The starting design is a nanobody modelled against a DUF5318 domain-containing protein, which it meets with all three CDR loops and part of its framework.

Target sequence: MRSERQIVDYALQRRSLLAAVRAGRVRVAQVCDADPYLLRAAKFHGRATDVACPVCRKEQLTHVSWVFGEKLGSVSGSARTPDEITRMSGTEEEFTVHVVEVCRTCRWNHLVQSYALGRPPQPKRTRGSRPPDRRTAIE

Starting nanobody: QVQLVESGGGLVQAGGSLRLSCAASGSISSAFLMGWYRQAPGKQRELVAAIFKTGVTYYADSVKGRFTLSRDNAKNTVYLQMNSLKPEDTAVYYCNVQRDGDYWGQGTQVTVSS

Structure prediction before any mutation:
């Protein structure tokens, strides 16, 4: 069973950006700027969602995940499918996933969240240590 | 097509600092992900640090707190400030930009003597 740790949620930043777009402080072209690399990653590694694009409202968003981890070697910094990430969570030492939402129609894109997966790092020997608080996962 | 040129490598004693630059021939402002990889002799290329276009960063554990990634969109340049260098940081460092393709520089050698 997969258990996400150190979760960072970008919902407040997303809401703030969209409010700025509606107010005319940020142009649609500035936020609907997904590049061709991201669009291909969405096509080949993405997962469909039921969430409508907040800008064009004509397409449901695709989530794409990037994985990062020192022990991942050449895999670190690449987009991976949900099935690949599930397998990695069962076999790899701790790594980080960054999830991006993408509209393939209007090119809206934004970070959704990031979190850690894989085997937790072995704690250093420290007596009386408290468990890590959630501040490192929520920023 | 984007050309990437790294500079700033060299020989430095342990504990020293270097600043790597990666100059792009085209705009990087919309590039989704940019970063630095390194490859030591006989090892696989590994990601050292990455920055999303939003400014969110990733650092490998071995470099956290010592290396800082930044970008200057006006100059189309990505920087890696490397402090408190260790012999284990010795490698060829490559700039990577993901935009309309996956672009790589030719690499710059960093050698940290003990």
């Amino acid at each position: 069973m997969r258990s996400e740790r150190q979760i960072v949620d970008y919902a407040l930043q997303r809401r703030s950006l969209l409010a700025a777009v509606r107010a005319g402080r940020v142009r649609v072209a500035q936020v609907c700027d997904a590049d061709p690399y991201l669009l291909r990653a969405a096509k080949f590694h993405g997962r469909a969602t039921d969430v409508a694009c907040p800008v064009c409202r004509k397409e449901q968003l695709t989530h794409v995940s990037w994985v990062f981890g020192e022990k991942l070697g050449s895999v670190s910094g690449s987009a991976r499918t949900p099935d690949e990430i599930t397998r990695m969570s069962g076999t790899e030492e701790e790594f980080t996933v960054h999830v991006v939402e993408v509209c393939r129609t209007c090119r809206w894109n934004h970070l959704v969240q990031s979190y850690a997966l894989g085997r937790p790092p072995q704690p250093k020997r420290t007596r009386g240590s408290r468990p890590p608080d959630r501040r490192t996962a929520i920023e | 097509q984007v050309q990437l040129v790294e500079s700033g490598g060299g020989l430095v004693q342990a504990g020293g600092s270097l600043r790597l630059s990666c100059a792009a021939s085209g705009s990087i402002s919309s590039a989704f992900l940019m970063g630095w990889y390194r490859q030591a002799p006989g090892k696989q290329r590994e990601l050292v640090a990455a920055i999303f276009k939003t400014g969110v960063t990733y650092y490998a554990d071995s470099v956290k707190g010592r290396f800082t990634l930044s970008r200057d969109n006006a100059k189309n340049t990505v920087y890696l400030q490397m402090n408190s260098l260790k012999p284990e940081d010795t490698a060829v460092y490559y700039c990577n930009v993901q935009r309309d393709g996956d672009y790589w520089g030719q690499g710059t050698q960093v050698t940290v003597s003990s």

Residues are numbered sequentially along each chain, not by an antibody scheme. Binder L33, L47, F52 and Y58 gather around F68 on a target strand, while binder T54 and V56 cover target L111. Binder K53 forms a salt bridge with target D33, and CDR3 lies along the target helix bearing P36, Y37 and R40. All structures and effects on binding here are a model's predictions, presumably sensible but not measured.

We begin with R99→V in CDR3, which is predicted to be harmless but brings no gain. Valine keeps arginine's hydrogen bond to target Y37, as that bond joins the two backbones. The starting design remains the best design so far.

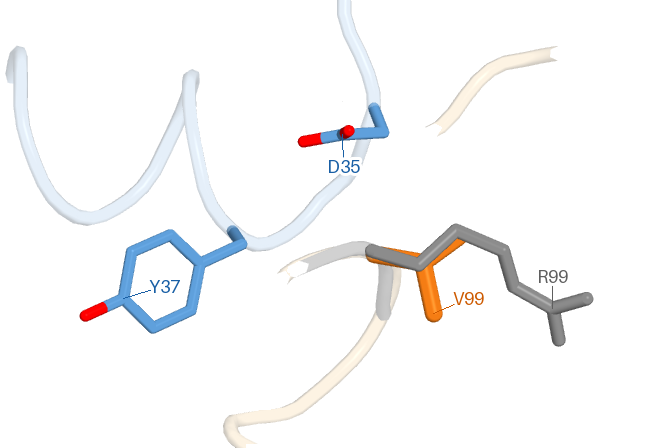
R99→V is shown near target D35 and Y37, with the old side chain gray, the new one orange and target residues blue. These views use one predicted model apiece and draw its polar contacts as dashes; the text goes by what most predictions agree on, which may be fewer bonds.

Y58→A in CDR2 is predicted to be harmful. Alanine still touches target F68 but cannot replace tyrosine's hydrogen bond to the backbone of target E70, and binder A60 also loses contact with that glutamate. Tyrosine stays.

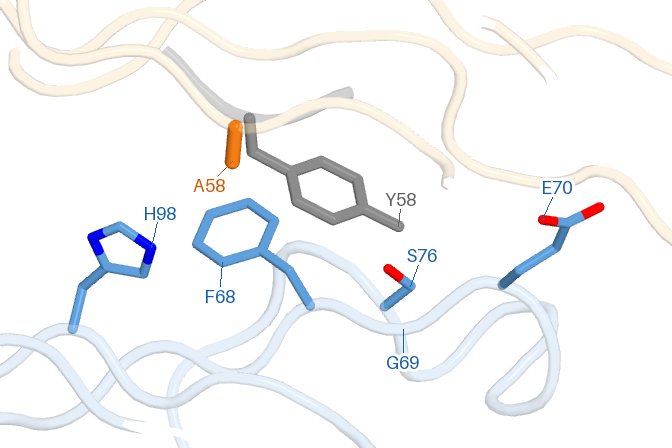
Y58→A is shown with target F68, G69 and E70.

V56→F, also in CDR2, is likewise predicted to be harmful and is dropped. Valine rests against target Y10 and L111, whereas phenylalanine leaves both for target H98. The ring may be too large for valine's place.

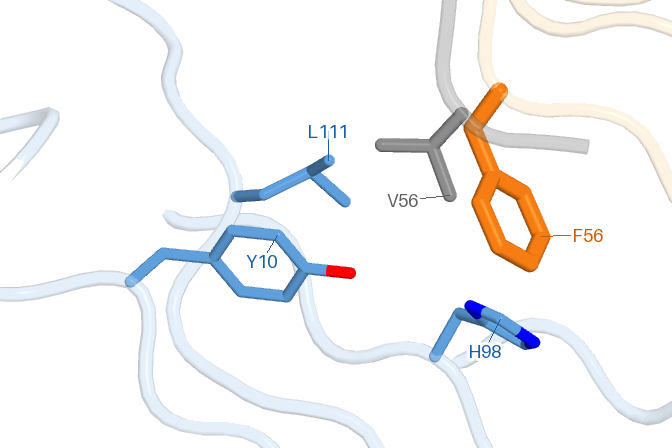
V56→F appears beside target Y10, H98 and L111.

The next step, L33→D in CDR1, is predicted to be very harmful. Leucine lies against target F68, but with aspartate the nanobody cannot be placed reliably. A likely reason is the cost of burying a charge beside an aromatic ring. Leucine is retained.

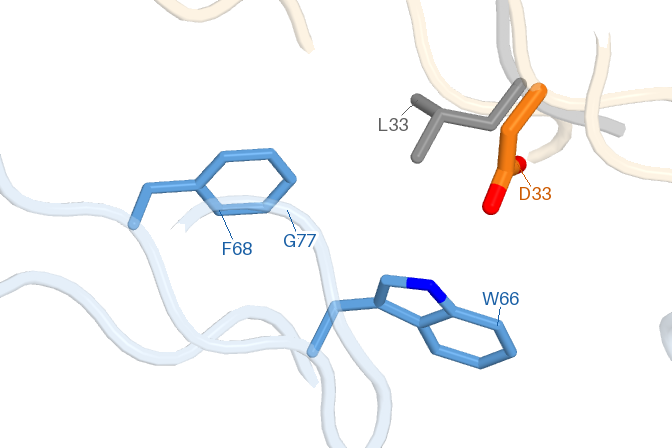
L33→D is overlaid on the earlier design's pose, near target W66, F68 and G77.

For Y58→F, the predicted effect is harmful, so tyrosine again stays. Removing only the hydroxyl preserves packing against target F68 but loses the hydrogen bond to target E70, which suggests that a plain phenyl ring is not enough here.

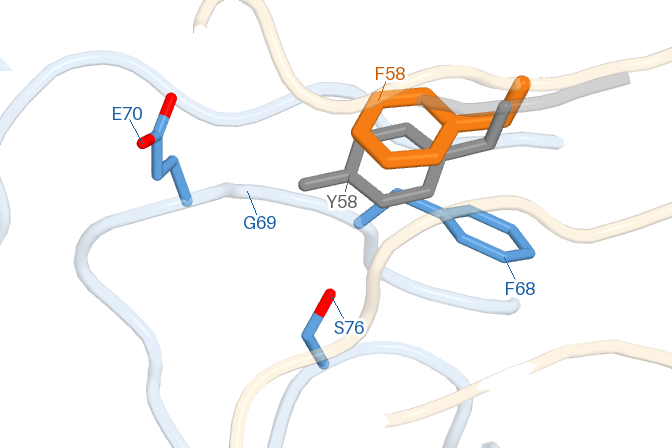
Y58→F is drawn with target F68, G69, E70 and S76.

Y58→W + R99→I is predicted to be helpful. Tryptophan gives up the bond to target E70 but spreads across target F68 and G69, while isoleucine keeps the backbone bond to target Y37. Binder A50 and K53 gain packing against target F68 and D33 respectively, and the binder's own Y37 loses a hydrogen bond to target S76. The broader ring is a plausible contributor, but neither substitution is tested alone. Both enter the best design so far.

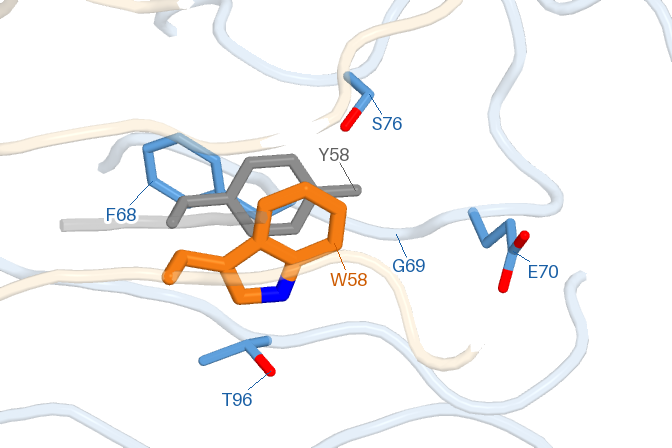
Y58→W is shown among target F68, G69, E70, S76 and T96.

On that background, F32→N in CDR1 is predicted to be helpful and is carried forward. Asparagine keeps the backbone hydrogen bond to target D35 and the contact with target L38, while giving up phenylalanine's packing against target W66 and V100. Binder Q98 now hydrogen-bonds to target W66, perhaps because removing the ring leaves room for a polar partner.

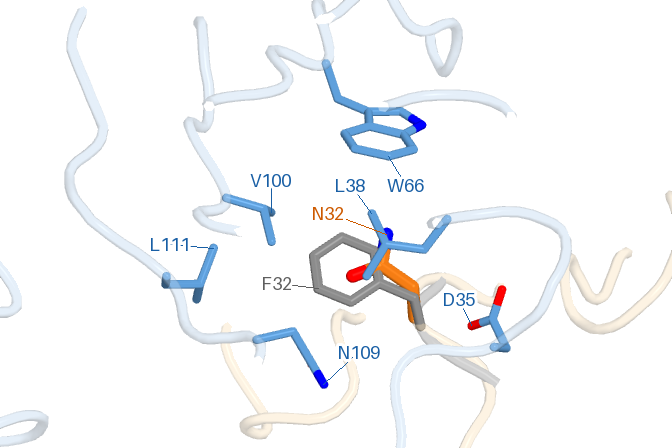
F32→N appears with target D35, L38, W66 and V100.

S30→F in CDR1 is predicted to be harmful and is set aside. Serine only grazes target D33 and D35, and phenylalanine merely brushes the latter. Binder F52 gains contact with target W66, but CDR3 loses its hydrogen bonds to target W66 and Y37 and its packing against target P36. A bulky nonpolar group beside this acidic loop may shift how the nanobody sits.

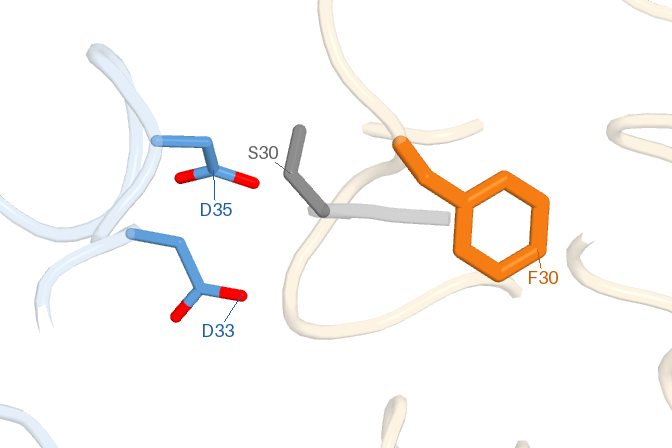
S30→F is shown beside target D33 and D35.

With W58→L, the prediction is strongly harmful. Tryptophan covers target F68 and G69, whereas the leucine variant has no dependable modelled position. A branched aliphatic group may be a poor replacement for the flat ring, which is kept.

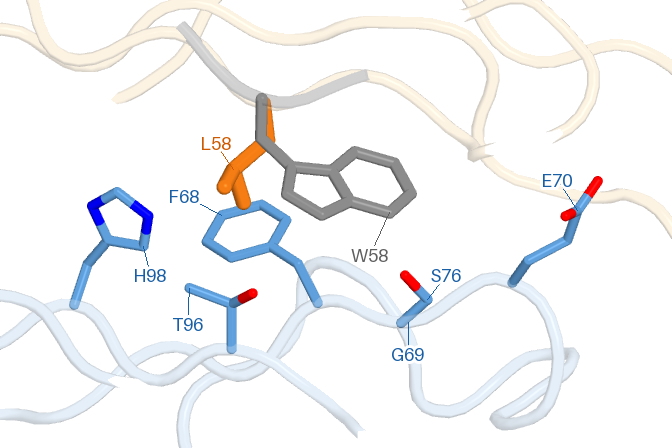
W58→L is superimposed on the earlier design's pose, near target F68, G69 and E70.

S30→N is predicted to be helpful and joins the best design so far. Where serine hardly reaches the target, asparagine packs against target D33 and hydrogen-bonds to its backbone. The amide seems to offer extra reach with a polarity that phenylalanine lacks.

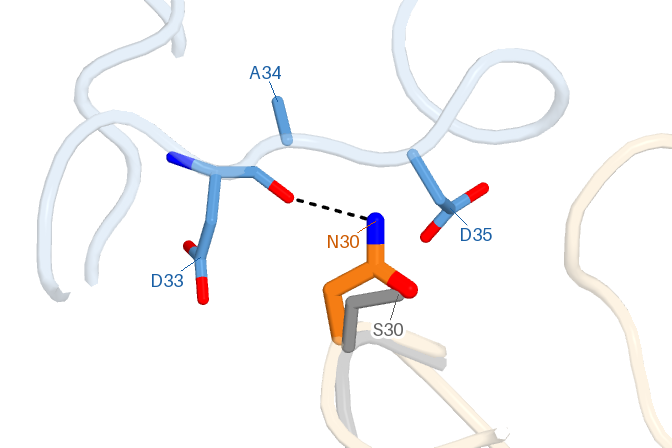
S30→N is drawn with target D33, A34 and D35.

The pair V56→M + D100→T is predicted to be very harmful. Methionine retains valine's contacts with target Y10 and L111. Threonine retains the backbone bond to target R40 but loses aspartate's packing against target P36, and it removes a negative charge near that arginine. Either substitution could be responsible, and neither is kept.

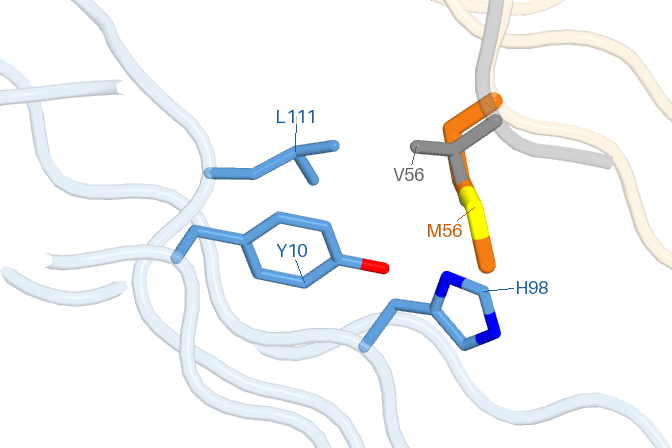
V56→M is shown with target Y10, H98 and L111.

W58→S is predicted to be harmful, so tryptophan stays. Serine touches target F68 but not G69, and binder A60 loses target E70, as it does with alanine at 58. Reduced coverage probably matters, though the contacts do not explain why leucine fares worse than serine.

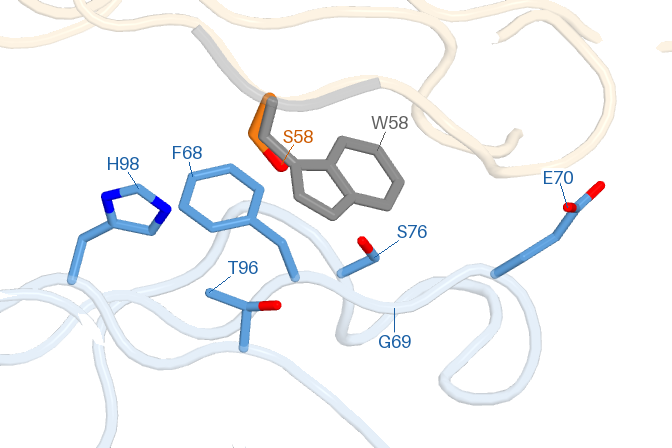
W58→S appears near target F68, G69 and E70.

Together, N32→A + L33→M are predicted to be very harmful and are discarded. Alanine preserves the contacts with target D35 and L38. Methionine keeps those that leucine now makes with target W66 and F68, and adds target G77. These contacts do not account for the large setback, nor can the two effects be separated.

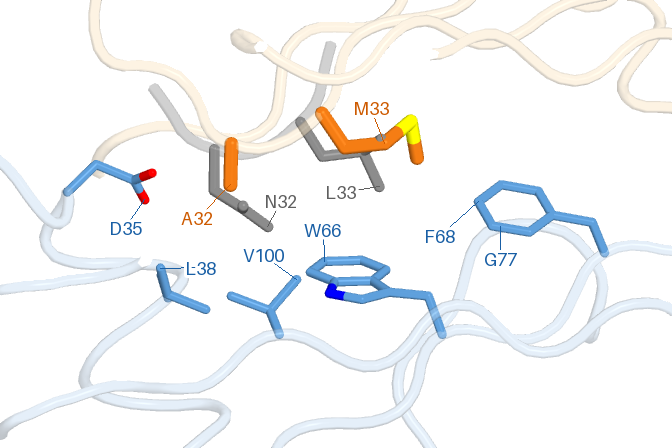
N32→A + L33→M is shown with target D35, L38, W66, F68 and G77.

The step I99→T is predicted to be harmful. The backbone bond to target Y37 survives, but the packing that isoleucine makes against target D35 in this design disappears. Threonine may be too short or too polar to maintain it, and isoleucine remains.

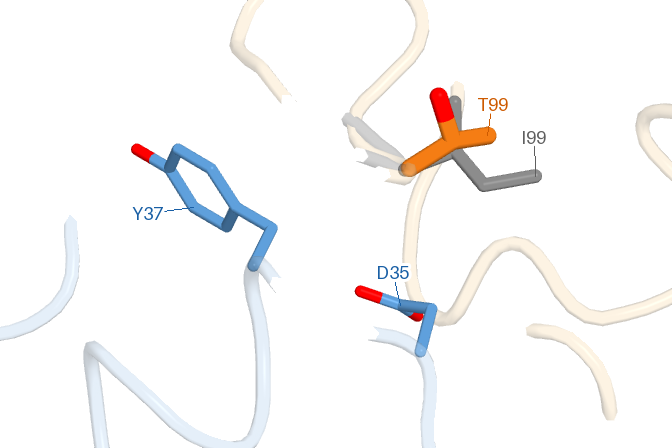
I99→T is drawn beside target D35 and Y37.

For V56→W, the predicted effect is severely harmful. Tryptophan abandons target Y10 and L111 for target F68, T96 and H98, and binder L33 loses target W66. As with phenylalanine, the ring appears not to fit where valine does, and it is not adopted.

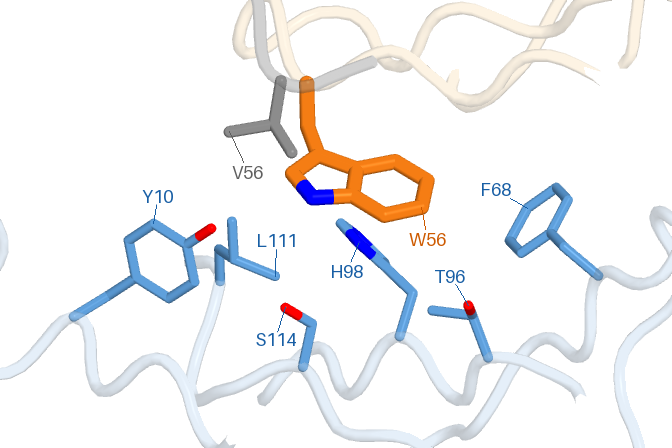
V56→W appears among target Y10, F68, T96, H98 and L111.

V56→L is also predicted to be very harmful. Leucine keeps target L111 but trades target Y10 for H98. Every larger residue tried here accompanies a worse prediction, suggesting that the site suits the compact, β-branched valine, which stays.

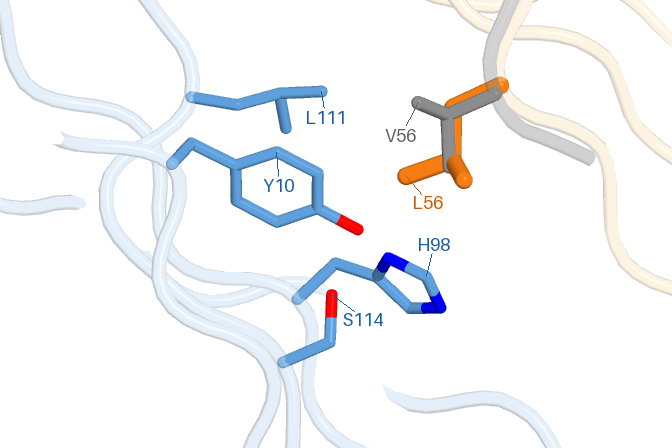
V56→L is shown with target Y10, H98, L111 and S114.

Q98→F in CDR3 is predicted to be harmless, leaving the design about level. Both side chains pack against target Y37, and glutamine's earlier bond to target W66 is already absent by this step. The position seems able to accept either chemistry, and glutamine is retained.

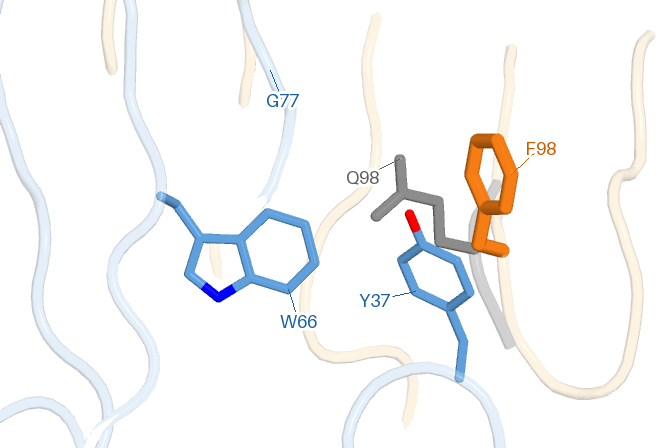
Q98→F is drawn with target Y37, W66 and G77.

The best design overall carries S30→N + F32→N + Y58→W + R99→I. It is predicted to be far better than the start, and its interface is modelled with confidence.

Final nanobody: QVQLVESGGGLVQAGGSLRLSCAASGSISNANLMGWYRQAPGKQRELVAAIFKTGVTWYADSVKGRFTLSRDNAKNTVYLQMNSLKPEDTAVYYCNVQIDGDYWGQGTQVTVSS

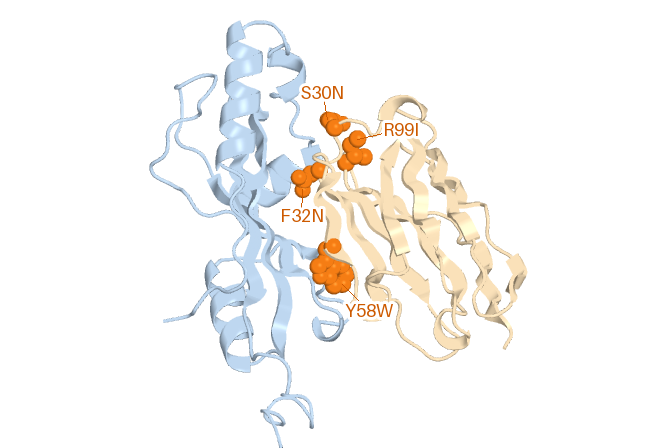
The whole final complex is shown with the target pale blue, the binder pale orange and the side chains that differ from the start as orange spheres.

Against this target, the predictions favor a hydrophobic cluster around target F68, built from binder L33, L47, A50, F52 and a broad aromatic at 58, preferably tryptophan. Beside it, they favor a compact valine at binder 56 against target Y10 and L111. Along the acidic loop containing target D33 and D35, they favor asparagines at binder 30 and 32, alongside the salt bridge from binder K53, which is never varied. CDR3 holds the target helix partly through backbone hydrogen bonds, with isoleucine preferred to threonine at binder 99 and either glutamine or phenylalanine accepted at 98. On the binder, the predictions argue against a negative charge at 33, a bulky ring at 30, extra bulk at 56, and small, aliphatic or plain phenyl side chains at 58.